Scientist: How does a minibinder grip a sheet where exposed hydrophobic side chains lie among charged ones? That is the problem at this site on bacterial DNA polymerase III subunit alpha.

The target sequence is MAGRLVTIKYVRTIKNEIMHFGTFFDSTGEFFDTVHFPQSLKNYPFRGDGVYLILGKVVEEFGFPSLEVKKMAKLPYKPSPKA

The starting binder is DPELDRIREIVVQEGARSKSASRRLLPIMRRTLKKIKGVGGEYARMARRLIVQLIVVLQYFINN

The two are predicted to dock like this:
């Protein structure tokens, strides 16, 4: 799944583990939400604004999905302006 | 939204205390999501999205 990063929220638990809650904007103009656990964040950190390729488990409740992230990579942006 | 940020913090902190706490919270999150499933408006939409994310977190706590 691919999307442009819109927001990140985080929570630090009482056990000093950090989790991130991401929101991305896909190519169809729809938002999708992600949950990033400590191991995922360690191996696949956020790298700022841009488009990310995200692999994860879809968790759906009453027809409302979210993505439990397994892997993530920021896609390369190649600007094309003639400088 | 500060209210949703507060709810996120409360639920994550409570769920992190124990697997038993997460097991108690999980049906509460599911029941709440079901109650607001058809409610219109931006706040309700943001709340539903948050609740699904919290369900993912609670399942993680139960399983790890």
């Amino acid at each position: 799944m691919a999307g442009r990063l819109v927001t990140i929220k985080y929570v630090r638990t009482i056990k000093n583990e950090i989790m991130h809650f991401g929101t991305f904007f896909d190519s169809t103009g729809e938002f999708f939400d992600t949950v990033h656990f400590p191991q995922s964040l360690k191996n696949y950190p956020f790298r700022g604004d841009g488009v990310y390729l995200i692999l994860g488990k879809v968790v759906e409740e009453f027809g409302f999905p979210s993505l439990e992230v397994k892997k993530m990579a920021k896609l390369p942006y190649k600007p094309s302006p003639k400088a | 939204d500060p209210e949703l940020d507060r709810i996120r913090e409360i639920v994550v902190q409570e769920g992190a205390r124990s697997k038993s706490a997460s097991r108690r919270l999980l049906p509460i999150m599911r029941r709440t999501l079901k109650k607001i499933k058809g409610v219109g408006g931006e706040y309700a939409r943001m709340a539903r999205r948050l609740i699904v994310q919290l369900i993912v977190v609670l399942q993680y706590f139960i399983n790890n």

Colleague: It has to cover the greasy surface while accommodating the charges. Every structure and outcome here is a computed prediction, not a measurement. Each mutant is compared with the baseline, the best design so far.

Scientist: Is Lys34→Arg, in binder helix 2, favourable or unfavourable?

Colleague: Neither; it is predicted to be neutral, so lysine stays. Both long side chains rest against target Phe62.

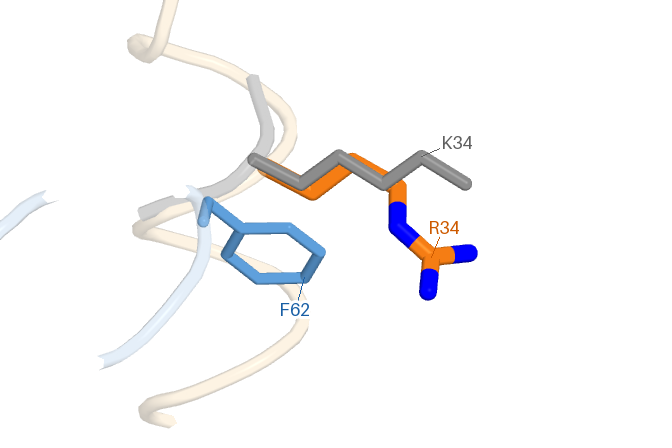
Lys34→Arg beside target Phe62, with the old side chain gray, the new orange and target residues blue. Throughout, dashed lines are the polar contacts of just the one model drawn; the text goes by what most predictions agree on, which may be fewer bonds.

Scientist: Is binding up, down or flat after Gln53→Met, in helix 3?

Colleague: Up, in the prediction, making this the baseline. Methionine keeps glutamine's contacts with target Phe21, Asp33 and Val35 but gives up a hydrogen bond to the Thr34 backbone. Better hydrophobic packing may outweigh that loss.

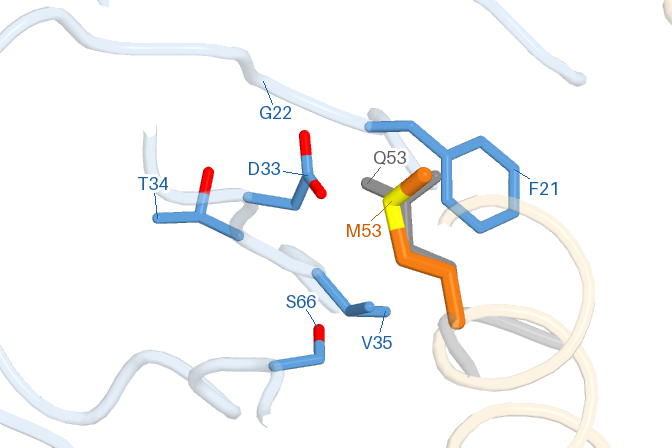
Gln53→Met among target Phe21, Asp33, Thr34 and Val35.

Scientist: What does Gln13→Phe, in helix 1, do to the interaction?

Colleague: It loosens the modelled interaction. The ring still touches target Thr13 and Ile14 but cannot reproduce glutamine's hydrogen bonds to the backbone of Arg12 and Ile14. Binder Ala16 also loses its backbone hydrogen bond to target Lys15.

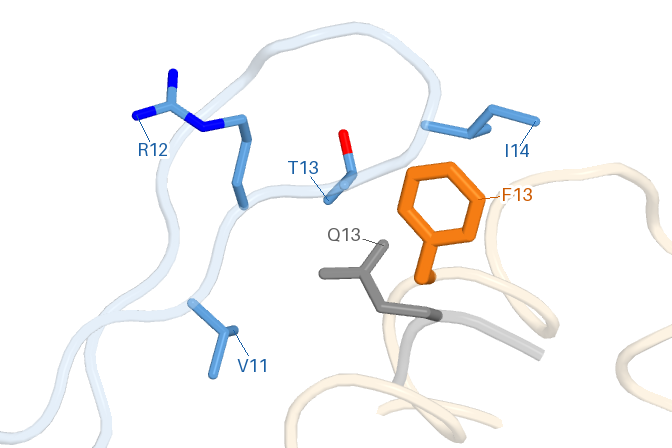
Gln13→Phe beside target Arg12, Thr13 and Ile14.

Scientist: How does Tyr60→Leu, in helix 3, affect engagement?

Colleague: Much weaker engagement is expected. Tyrosine lies against target Phe37, so an aromatic ring may matter, but the mutant cannot be placed reliably enough to describe its contacts.

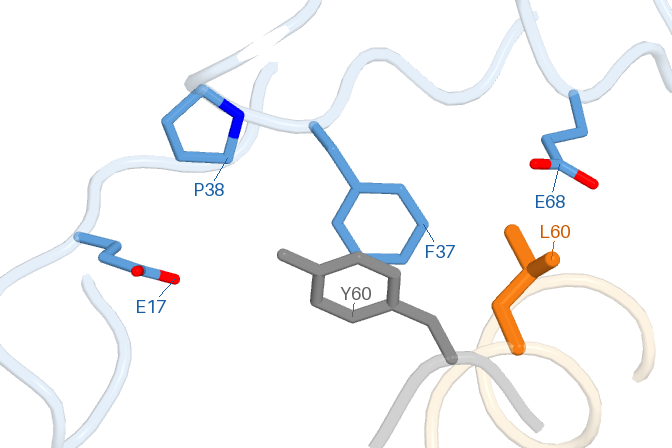
Tyr60→Leu near target Glu17, Phe37 and Pro38.

Scientist: Does Tyr60→Trp bind more or less avidly?

Colleague: About equally, by prediction, so tyrosine stays. Tryptophan keeps target Phe37 and also reaches Glu17, Met19 and Pro38. Apparently either ring suffices, and the extra reach adds little.

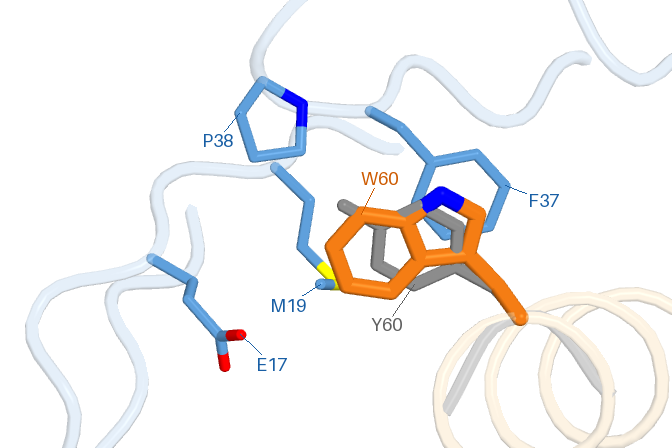
Tyr60→Trp with target Glu17, Met19, Phe37 and Pro38.

Scientist: Would Val56→Ile, in helix 3, help or hurt the binder's grip?

Colleague: It helps, as computed, and it joins Met53 in the baseline. Isoleucine retains valine's contacts with target Val35, Phe37, Val59 and Glu68 and adds Ser66. Its extra carbon plausibly fills spare room in this largely hydrophobic patch.

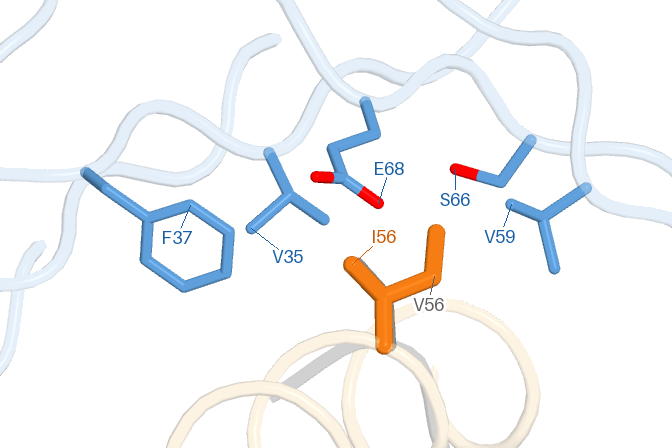
Val56→Ile among target Val35, Phe37, Val59, Ser66 and Glu68.

Scientist: Is the reversal, Met53→Gln, favourable or unfavourable now?

Colleague: Unfavourable, the prediction says. The hydrogen bond to the target's Thr34 backbone returns, but again seems worth less than methionine's packing against Phe21 and Val35.

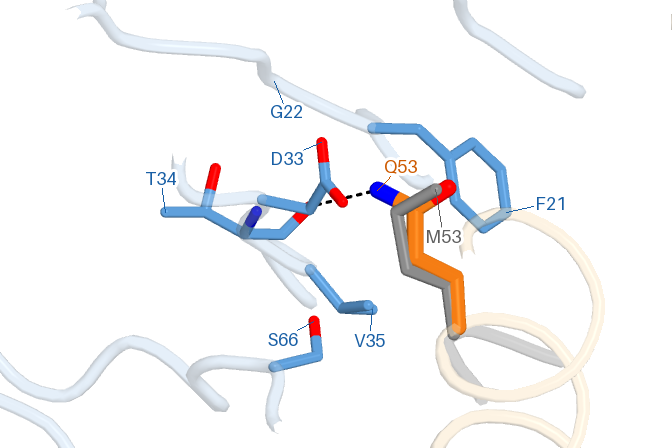
Met53→Gln beside target Phe21, Thr34 and Val35.

Scientist: Up, down or flat for Arg30→Glu, in helix 2?

Colleague: Predicted binding goes sharply down. Arginine forms a salt bridge with target Glu61, whereas glutamate finds no steady partner and is probably repelled. Neighbouring binder residues Leu33 and Lys34 lose packing contacts too.

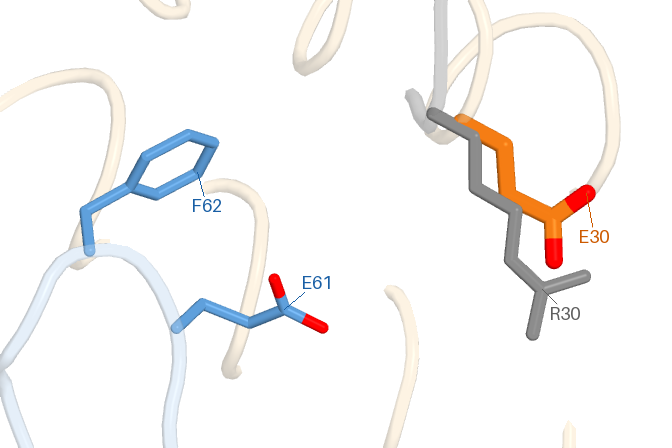
Arg30→Glu near target Glu61 and Phe62.

Scientist: What does Glu9→Ser/Gln13→Tyr do in helix 1?

Colleague: It greatly loosens the computed interaction. Binder position 9 only grazes target Val11 either way. Tyrosine touches target Ile14, but the hydrogen bonds from binder Gln13 and Ala16 vanish, as with phenylalanine. That suggests position 13, though serine could contribute.

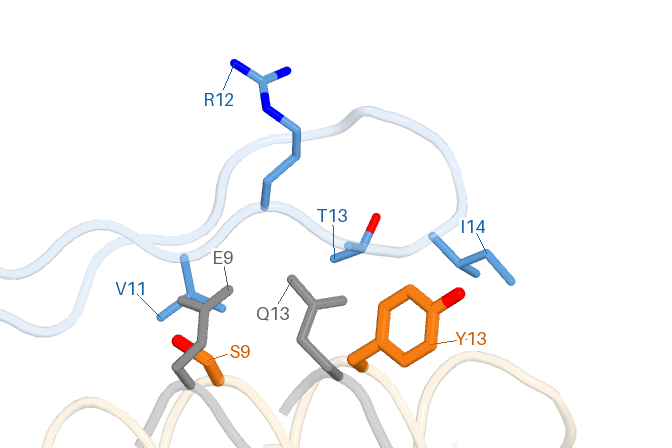
Glu9→Ser/Gln13→Tyr along target Val11 to Ile14.

Scientist: What follows for engagement from Arg8→Ile, in the same helix?

Colleague: Weaker engagement is predicted. Both residues contact target Lys9, Val11 and Phe21, and isoleucine even removes a positive charge close to Lys9. The contacts don't explain the decline.

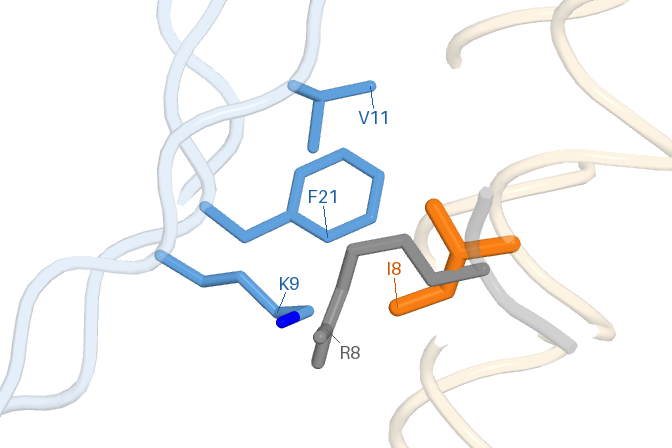
Arg8→Ile against target Lys9, Val11 and Phe21.

Scientist: Is Asp5→Glu/Ile56→Thr more or less avid?

Colleague: Less avid, as modelled. In helix 1, glutamate preserves the salt bridge to target Lys9. Threonine loses target Ser66 and brings a hydroxyl among hydrophobic side chains, a plausible cost, although the two mutations aren't separated.

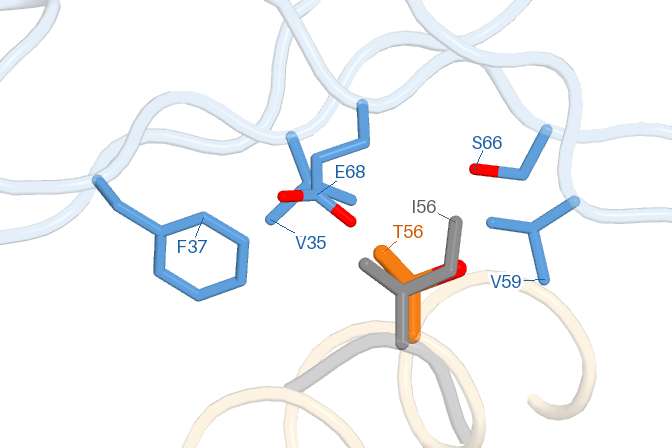
Ile56→Thr among target Val35, Phe37, Val59 and Ser66.

Scientist: Would Ser18→Thr, in the loop after helix 1, be an improvement or a setback?

Colleague: A large setback for predicted binding. Neither residue touches the target steadily, so the contacts offer no clear cause. Perhaps threonine's branching strains the loop.

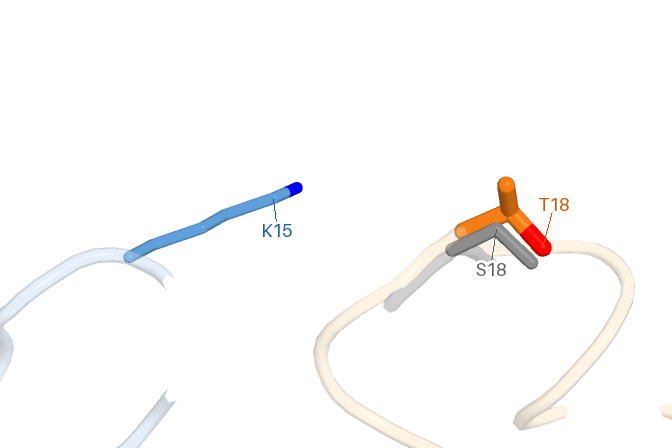
Ser18→Thr near target Lys15.

Scientist: Is Asp1→Ser/Met53→Gln favourable or unfavourable?

Colleague: Favourable in the prediction, and both enter the baseline. Glutamine regains its hydrogen bond to the target's Thr34 backbone. Since that mutation alone does worse on the same baseline, serine appears to make the difference. Neither residue at the binder's N-terminus contacts the target steadily, leaving the mechanism unclear.

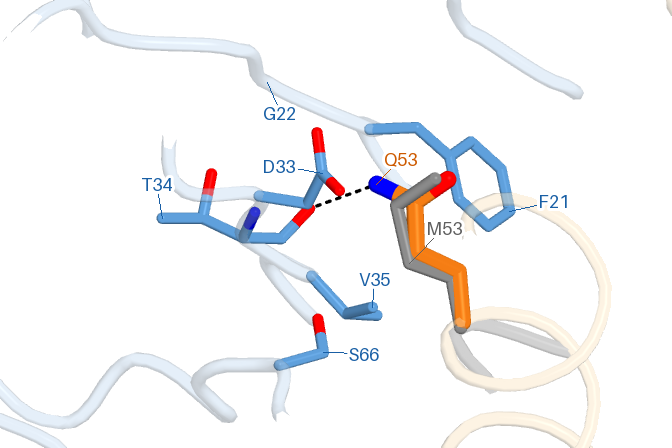
Met53→Gln with target Phe21, Asp33, Thr34 and Val35.

Scientist: Which way does binding go with Glu9→Gln/Phe61→Pro?

Colleague: Far down, as computed. The mutant has no dependable placement. In the baseline, Glu9 merely brushes target Val11, while Phe61 covers target Met19. Proline removes that ring and may disrupt the end of helix 3, but its effect isn't isolated.

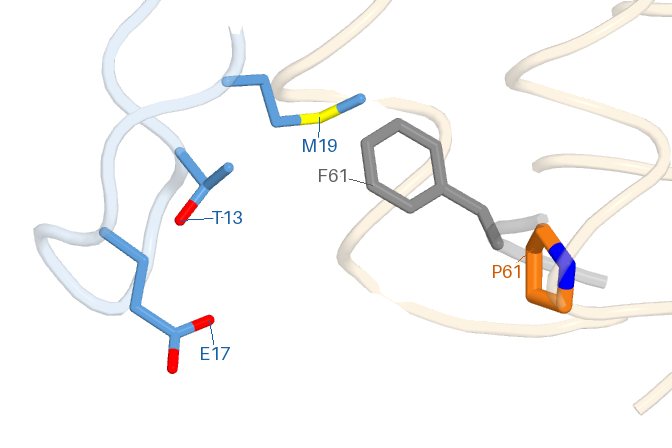
Phe61→Pro near target Thr13, Glu17 and Met19.

Scientist: What does Arg8→Tyr do to the interaction?

Colleague: It is predicted to loosen it greatly. Tyrosine keeps target Lys9, Val11 and Phe21 as neighbours, but binder Val12 loses target Val11, and binder Arg49 and Gln53 lose packing against target Asp33. With isoleucine also doing poorly, arginine's flexible reach may be what fits.

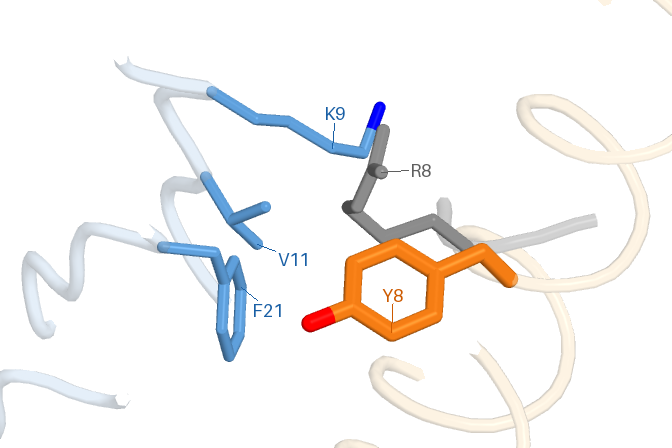
Arg8→Tyr against target Lys9, Val11 and Phe21.

Scientist: And engagement after Lys37→Arg/Arg48→Lys, in a loop and helix 3 respectively?

Colleague: Expect weaker engagement. Both positions stay positive and still touch target Phe64, and the new arginine adds target Phe62. These contacts don't account for the result or single out either mutation.

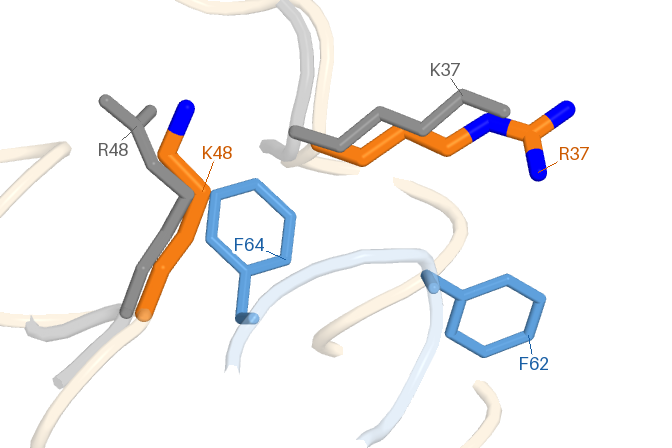
Lys37→Arg/Arg48→Lys around target Phe62 and Phe64.

Scientist: Does Gln53→Phe/Ile55→Val, in helix 3, bind more or less avidly?

Colleague: Much less avidly, by prediction. Phenylalanine keeps target Phe21 and Val35 and reaches Val11, but loses Asp33 and the Thr34 hydrogen bond. Valine, like isoleucine, touches target Glu61. Binder Val52 and Ile56 both lose target Ser66, so the bulky ring may shift the helix, though either mutation could be responsible.

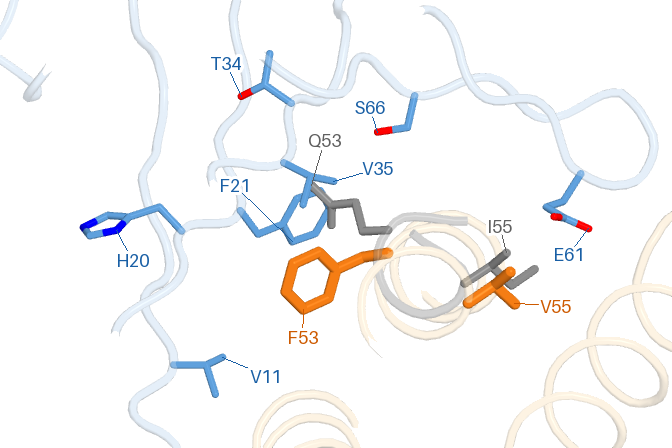
Gln53→Phe/Ile55→Val with target Val11, Phe21, Val35, Glu61 and Ser66.

Scientist: Which design is best overall?

Colleague: The one carrying Asp1→Ser/Val56→Ile, with position 53 back at glutamine. It is predicted to bind far better than the start, with a confidently modelled interface.

Its sequence is SPELDRIREIVVQEGARSKSASRRLLPIMRRTLKKIKGVGGEYARMARRLIVQLIIVLQYFINN

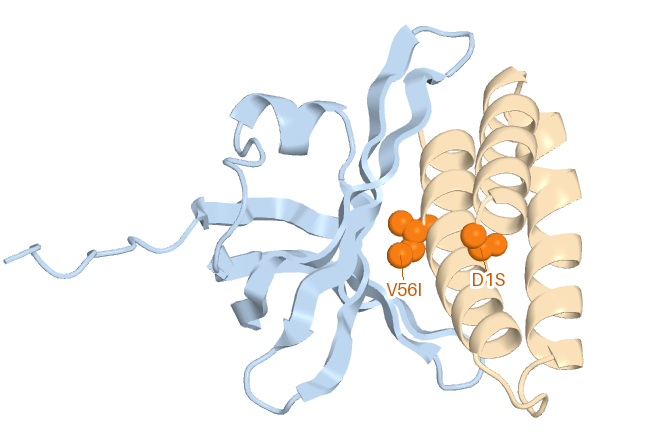
The final complex, with the target pale blue, the binder pale orange and the side chains from Asp1→Ser/Val56→Ile as orange spheres.

Scientist: So what does this target want from a binder?

Colleague: The predictions favour a hydrophobic face on helix 3: isoleucine at 56 against target Val35, Phe37 and Val59, an aromatic at 60 against target Phe37, and binder Val57 and Phe61 over target Met19. Binder position 53 suits a flexible side chain. Methionine wins as a single change, though the best design pairs glutamine with Ser1.

Around that core, they favour binder Gln13 hydrogen-bonding to the target backbone, Arg30 pairing with target Glu61, and Arg8 lying across target Val11 and Phe21. They disfavour rings at binder positions 8 and 13, isoleucine at 8, an acid at 30, leucine at 60 and threonine at 18. Paired mutations also cast doubt on phenylalanine at 53, threonine at 56 and proline at 61.